Researcher: An exposed phenylalanine on a helix marks this site on TNF receptor-associated factor 2, and the binder is a 78-residue miniprotein.

The target sequence is: MAAASVTPPGSLELLQPGFSKTLLGTKLEAKYLCSACRNVLRRPFQAQCGHRYCSFCLASILSSGPQNCAACVHEGIYEEGISILESSSAFPDNAARREVESLPAVCPSDGCTWKGTLKEYESCHEGRCPLMLLEHHHHHH

The starting binder is: SRSREARERFRERAKEELERIAREEGASHISVPILLQIADDIREEYPDAPDEELIEIAKRELRLMIARLKEVRRARNQ

Backbone model:
Amino acid sequence: MAAASVTPPGSLELLQPGFSKTLLGTKLEAKYLCSACRNVLRRPFQAQCGHRYCSFCLASILSSGPQNCAACVHEGIYEEGISILESSSAFPDNAARREVESLPAVCPSDGCTWKGTLKEYESCHEGRCPLMLLEHHHHHH
Amino acid sequence: SRSREARERFRERAKEELERIAREEGASHISVPILLQIADDIREEYPDAPDEELIEIAKRELRLMIARLKEVRRARNQ
């Protein structure tokens, strides 16, 4: 047990904003981005208007009740009755999830050589990169 | 074995338990589809675990999510 981890393995921190865009490199496309956090979709939902959101980002928006879809407003396509975000009219986008999770990914931390699929990054590397952890601690003081 | 019926029984129990936690924590805005997504992901991650254990893990994840939502709200209000 020479390299036992003190941090539990797996993806038990399932609900947070999207993944860093640098994970996807040249594979990054606008359709893979959350309309709120503008990062790579994590556990995506699709709103009635067609915009996609991370589950966490949607829950955060809706904590104050139904809201206008800011993406519709920003893009100049707001439509009454359709451009409203509500819990009852947004659902998991499993096709988008499968597509995004299958994309090739590289660790965004400077100097890290990890690569795999985005699904493997979330399961095996996210939150466990030593270079990411050292960078965070230096910013703390 | 893992039949469609076993999956639906798990989802119904998970929905009941997670909705209770969300109400107790003041987070009823978290929709049933999000709660079930948590439960389904955990069942997929631990395919050999009994339902009771999966539900306890899902409760822990939901409490973590709620704590993070509260942190985001506090940061916006500053």

What meets that ring?

Modeller: The binder's third helix covers it, at target F56, while its second helix lies over target F45. Every structure and binding outcome here is computed, not measured.

Researcher: How does binding shift with two binder swaps, I to N at position 38 and L to Y at position 69?

Modeller: Predicted binding drops sharply, with no reliable pose. Binder L69 sits against target F56, A59 and S60, while I38 has no lasting contact. Either swap could be responsible.

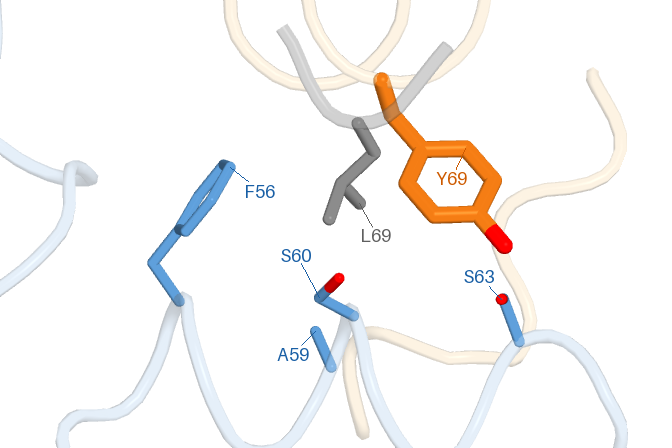
L69Y laid onto the earlier pose near target F56, A59 and S60, with the old side chain gray, the new orange and target residues blue. The close-ups each come from a single predicted structure, whose polar contacts are dashed; the text counts only contacts that most of the models share.

Researcher: What is the impact of L to W at position 69 alone?

Modeller: Strongly negative, the prediction says, and again the pose is uncertain. The bulky indole probably cannot fit where leucine does.

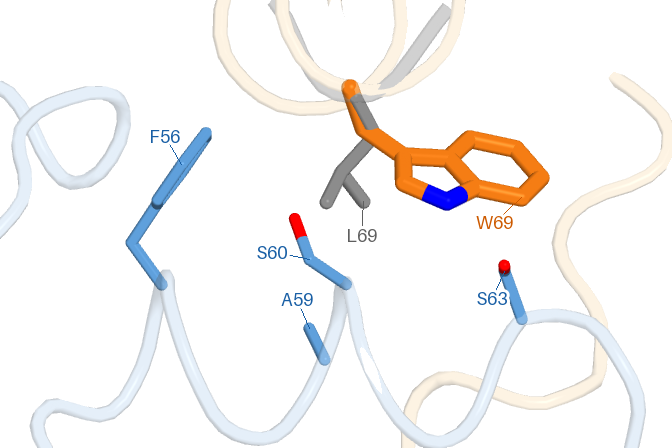
L69W beside target F56, A59, S60 and S63.

Researcher: Does E to D at position 45 hold the target more firmly?

Modeller: No, far less firmly in the model, without a dependable pose. Binder E45 has no steady partner, so contacts don't explain this. Aspartate's lower helix propensity might matter.

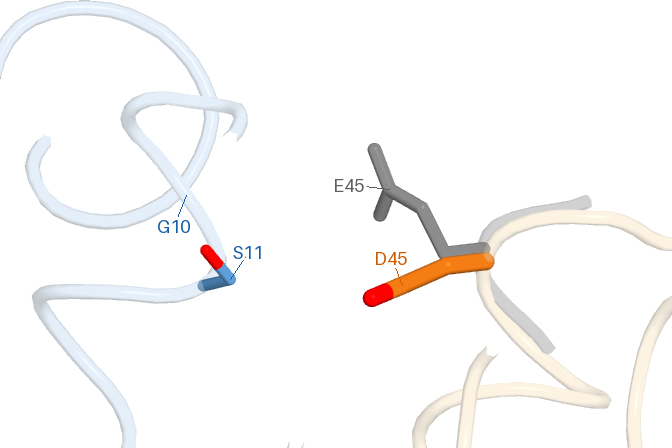
E45D with target G10 and S11.

Researcher: How does Q to H at position 37 affect the bound state?

Modeller: It is predicted to be greatly destabilised, with no trustworthy pose. The binder's glutamine lies against target R43 and F45 and hydrogen-bonds to S55. A stiffer ring may fit that space poorly.

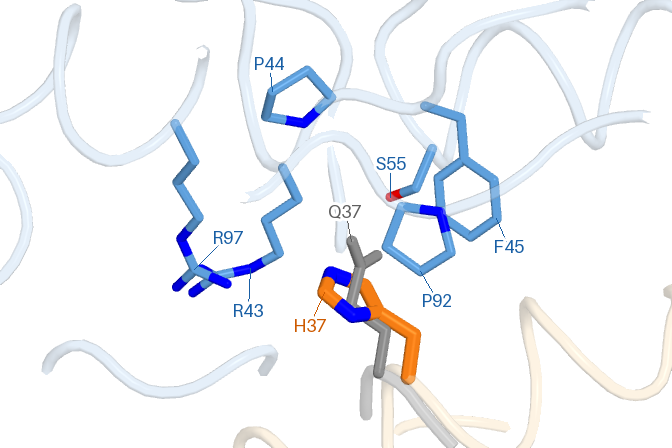
Q37H among target R43, F45 and S55.

Researcher: Does H to Y at position 29 strengthen binding?

Modeller: Yes, predicted binding strengthens, and this candidate becomes the current lead. The binder's loop residue keeps its contacts with target L62 and S63 and its backbone hydrogen bond to S87, and adds A59. The larger ring plausibly covers more nonpolar surface.

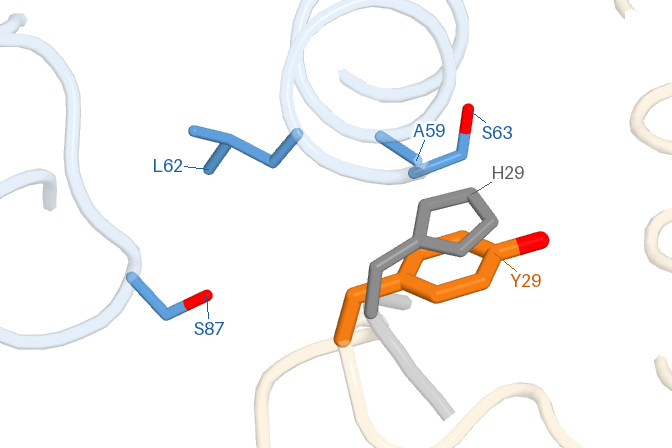
H29Y beside target A59, L62, S63 and S87.

Researcher: How does binding shift with Y to T at position 29 plus R to Q at position 73?

Modeller: Downward, by prediction. Threonine retains only target S63, losing A59, L62 and the S87 bond. Binder Q73 hydrogen-bonds to S63, whose backbone the arginine engages. I suspect the lost ring, though neither swap is isolated.

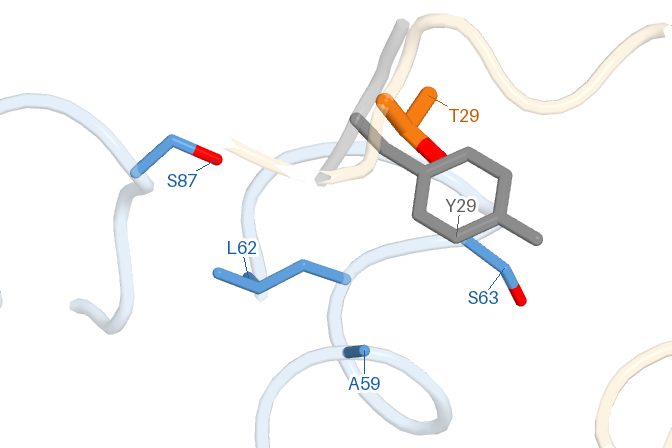
Y29T beside target A59, L62, S63 and S87.

Researcher: And the impact of Y to R at position 29?

Modeller: Very negative, as modelled. Arginine keeps the S87 bond but leaves target A59 and L62 to lie along S63, S64 and G65. That suggests the nonpolar contacts matter beyond the backbone bond.

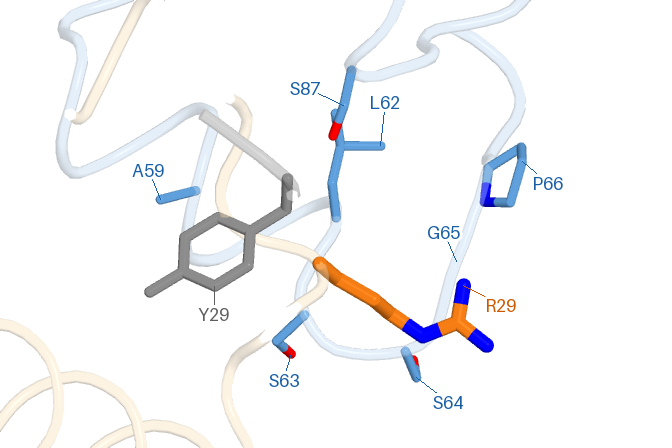
Y29R with target A59, L62, S63, S64, G65 and S87.

Researcher: Does R to K at position 76 give a firmer hold than the current lead?

Modeller: No, the expected hold is about as firm, so arginine stays. Its hydrogen bond to target S60 dwindles to a grazing contact with lysine, and so seems dispensable.

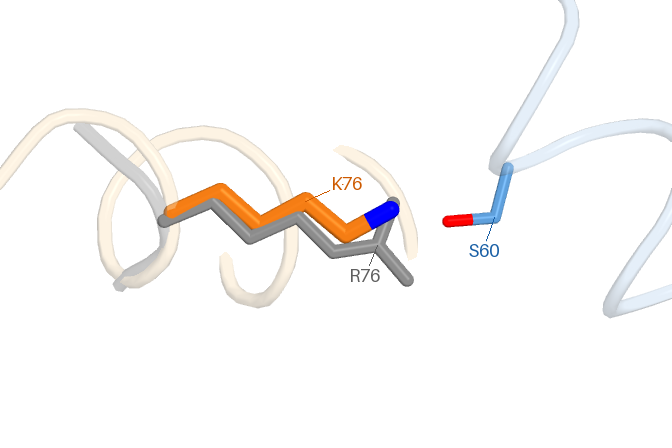
R76K near target S60, with the old binder laid onto the new pose.

Researcher: What does R to Y at position 68 do to the bound state?

Modeller: The model has it destabilised. Both side chains rest on target F56 from the binder's third helix, so the contacts offer no clear reason.

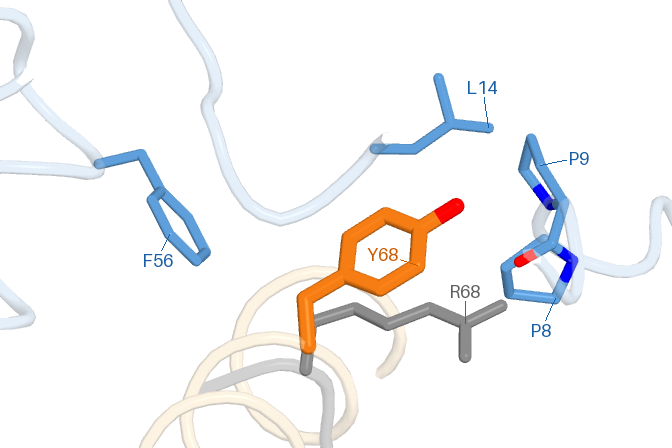
R68Y near target L14 and F56.

Researcher: Does E to H at position 44 strengthen binding?

Modeller: No, predicted binding stays roughly where it is, and the swap is not kept. The salt bridge to target K119 disappears, while binder Q37 picks up F45. The bridge apparently adds little.

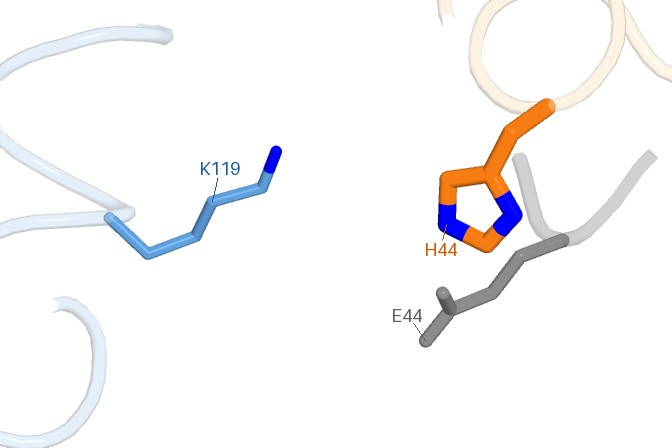
E44H near target K119.

Researcher: Does binding shift with I to L at position 30?

Modeller: Not appreciably in the prediction, so isoleucine remains. Either loop residue only brushes target A59. Binder Y29 loses its A59 contact here, suggesting that this contact alone doesn't explain tyrosine's advantage.

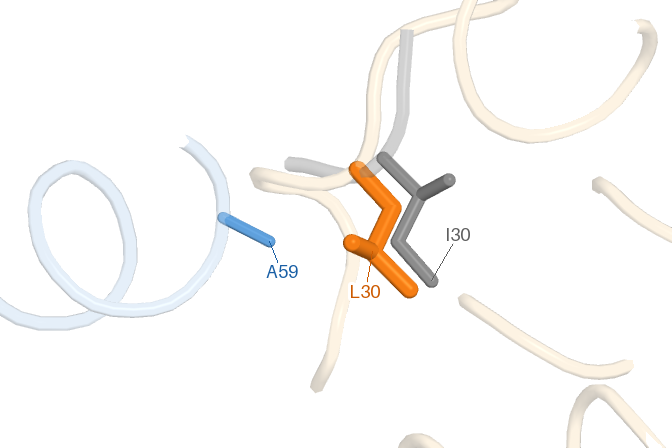
I30L near target A59.

Researcher: What is the impact of Q to W at position 37 with V to L at position 72?

Modeller: Heavily negative, the model says. Tryptophan spreads over target R43, P44, F45, P92 and R97 but gives up the S55 hydrogen bond. Binder L72 meets F56 as valine does. The swaps can't be separated, but wider contact is no guarantee of fit.

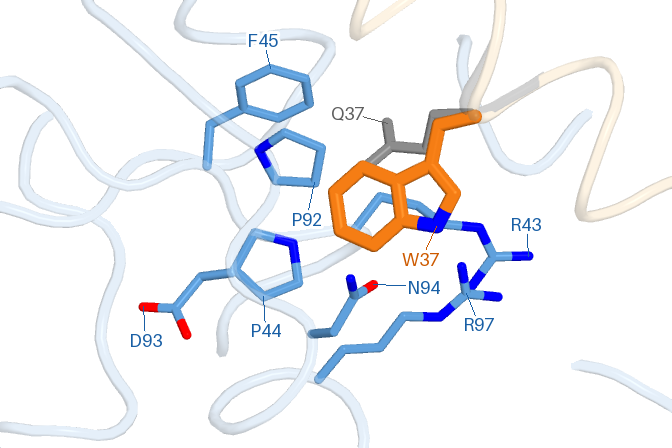
Q37W among target R43, P44, F45, P92 and R97, with the old binder laid onto the new pose.

Researcher: Is the target held more firmly with R to Q at position 68?

Modeller: No, about as firmly by prediction, and the current lead stands. Glutamine keeps target F56 and adds L12 and L15. Given the tyrosine result, flexibility may matter more here than charge.

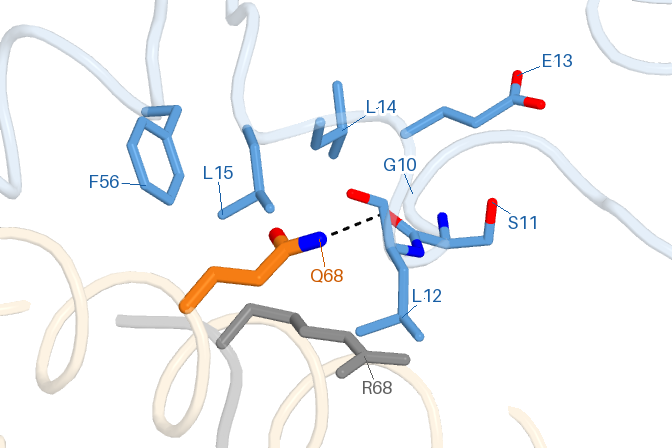
R68Q with target L12, L15 and F56.

Researcher: How does the bound state respond to Y to H at position 29 with R to Y at position 73?

Modeller: It is destabilised in the prediction. Histidine gives up target A59, and binder Y73 only skims S63 and S64, losing arginine's bond to the S63 backbone. Undoing the earlier gain at 29 could suffice, so the effect of Y73 is unclear.

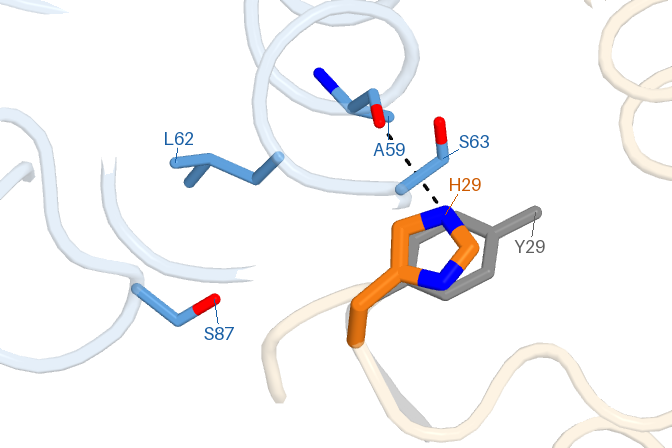
Y29H beside target A59, L62, S63 and S87.

Researcher: Do I to M at position 34 and M to F at position 65 strengthen binding?

Modeller: Yes, modelled binding is stronger, and this pair joins Y29 in the current lead. Binder M34 keeps target F45 and S55 and extends to L58 and A59, while F65 adds A59 to its F56 contact. Together they probably fill the nonpolar centre better, though neither earns sole credit. Binder P33 gains F91, and Q37 gains F45 while losing its S55 bond, so that bond appears optional.

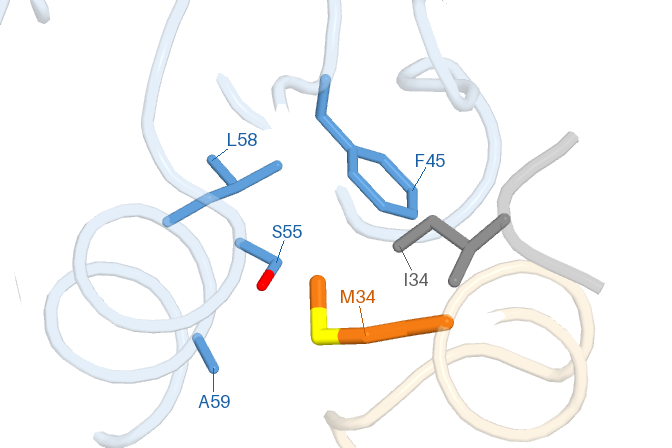
I34M among target F45, S55, L58 and A59.

Researcher: How does binding shift with I to A at position 38 and L to K at position 69?

Modeller: Steeply downward, as computed, and the pose moves. Binder K69 hydrogen-bonds to target S60 and touches S63 but abandons F56 and A59. Position 38 trades a faint R43 contact for L14, while binder M34 loses S55 and R68 loses L14 and F56. A charge probably suits this greasy spot badly, though A38 may contribute.

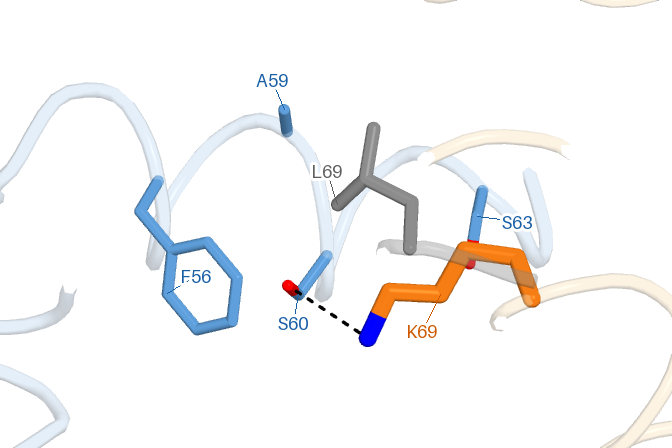
L69K with target F56, A59, S60 and S63.

Researcher: What is the impact of Y to L at position 29 with Y to S at position 46?

Modeller: Negative, in the model. Leucine keeps the S87 bond but lies on target S63 and S64, away from A59 and L62, and binder R73 loses its S63 bond. Binder position 46 has no regular contact either way, but could affect the fold, so the cause is uncertain.

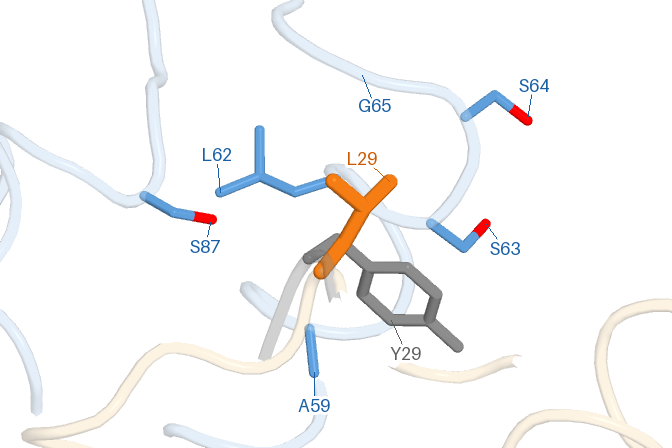
Y29L with target A59, L62, S63, S64 and S87.

Researcher: Does E to Y at position 53 make the hold firmer?

Modeller: No, it is predicted to be about as firm, and glutamate stays. Neither residue at this third-helix position steadily meets the target, although the pose moves and binder R68 loses target L14.

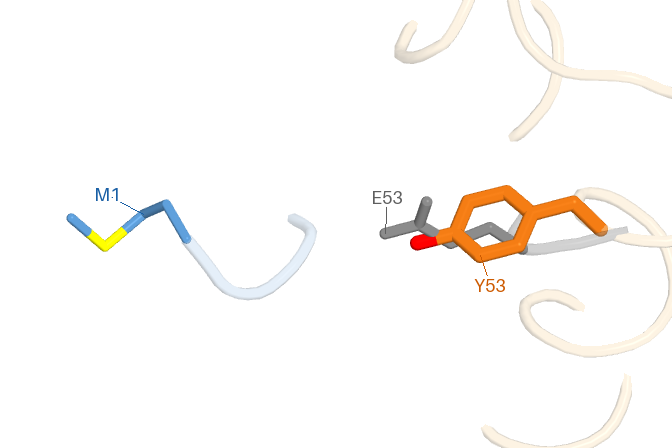
E53Y with target M1.

Researcher: Which design comes out best overall?

Modeller: The one carrying H to Y at position 29, I to M at position 34 and M to F at position 65. Its predicted binding is far better than the start's, with a confidently modelled interface.

Its sequence is: SRSREARERFRERAKEELERIAREEGASYISVPMLLQIADDIREEYPDAPDEELIEIAKRELRLFIARLKEVRRARNQ

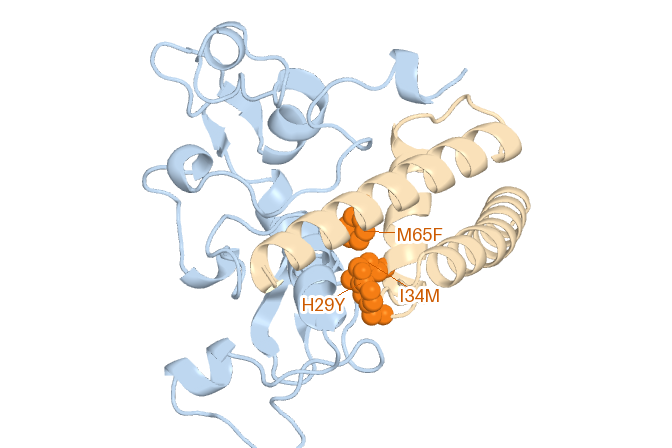
The final complex, target pale blue and binder pale orange, with side chains changed from the start as orange spheres.

Researcher: So what does this target want from a binder?

Modeller: The predictions favor well-fitted nonpolar cover of target F45, F56, A59 and L62. On the binder, that means tyrosine at 29, methionine at 34 paired with phenylalanine at 65, and leucine at 69. Glutamine suits 37, and a flexible polar side chain suits 68. Binder P33, against target F45, F91 and P92, and D41, salt-bridged to R43 and R97, also form the interface but are untested. The polar links from binder 44 and 76 look negotiable.

The predictions argue against tryptophan at 69, histidine at 37, arginine at 29, tyrosine at 68 and aspartate at 45. Tyrosine or lysine at 69 and tryptophan at 37 also look risky, though each appears only alongside another swap.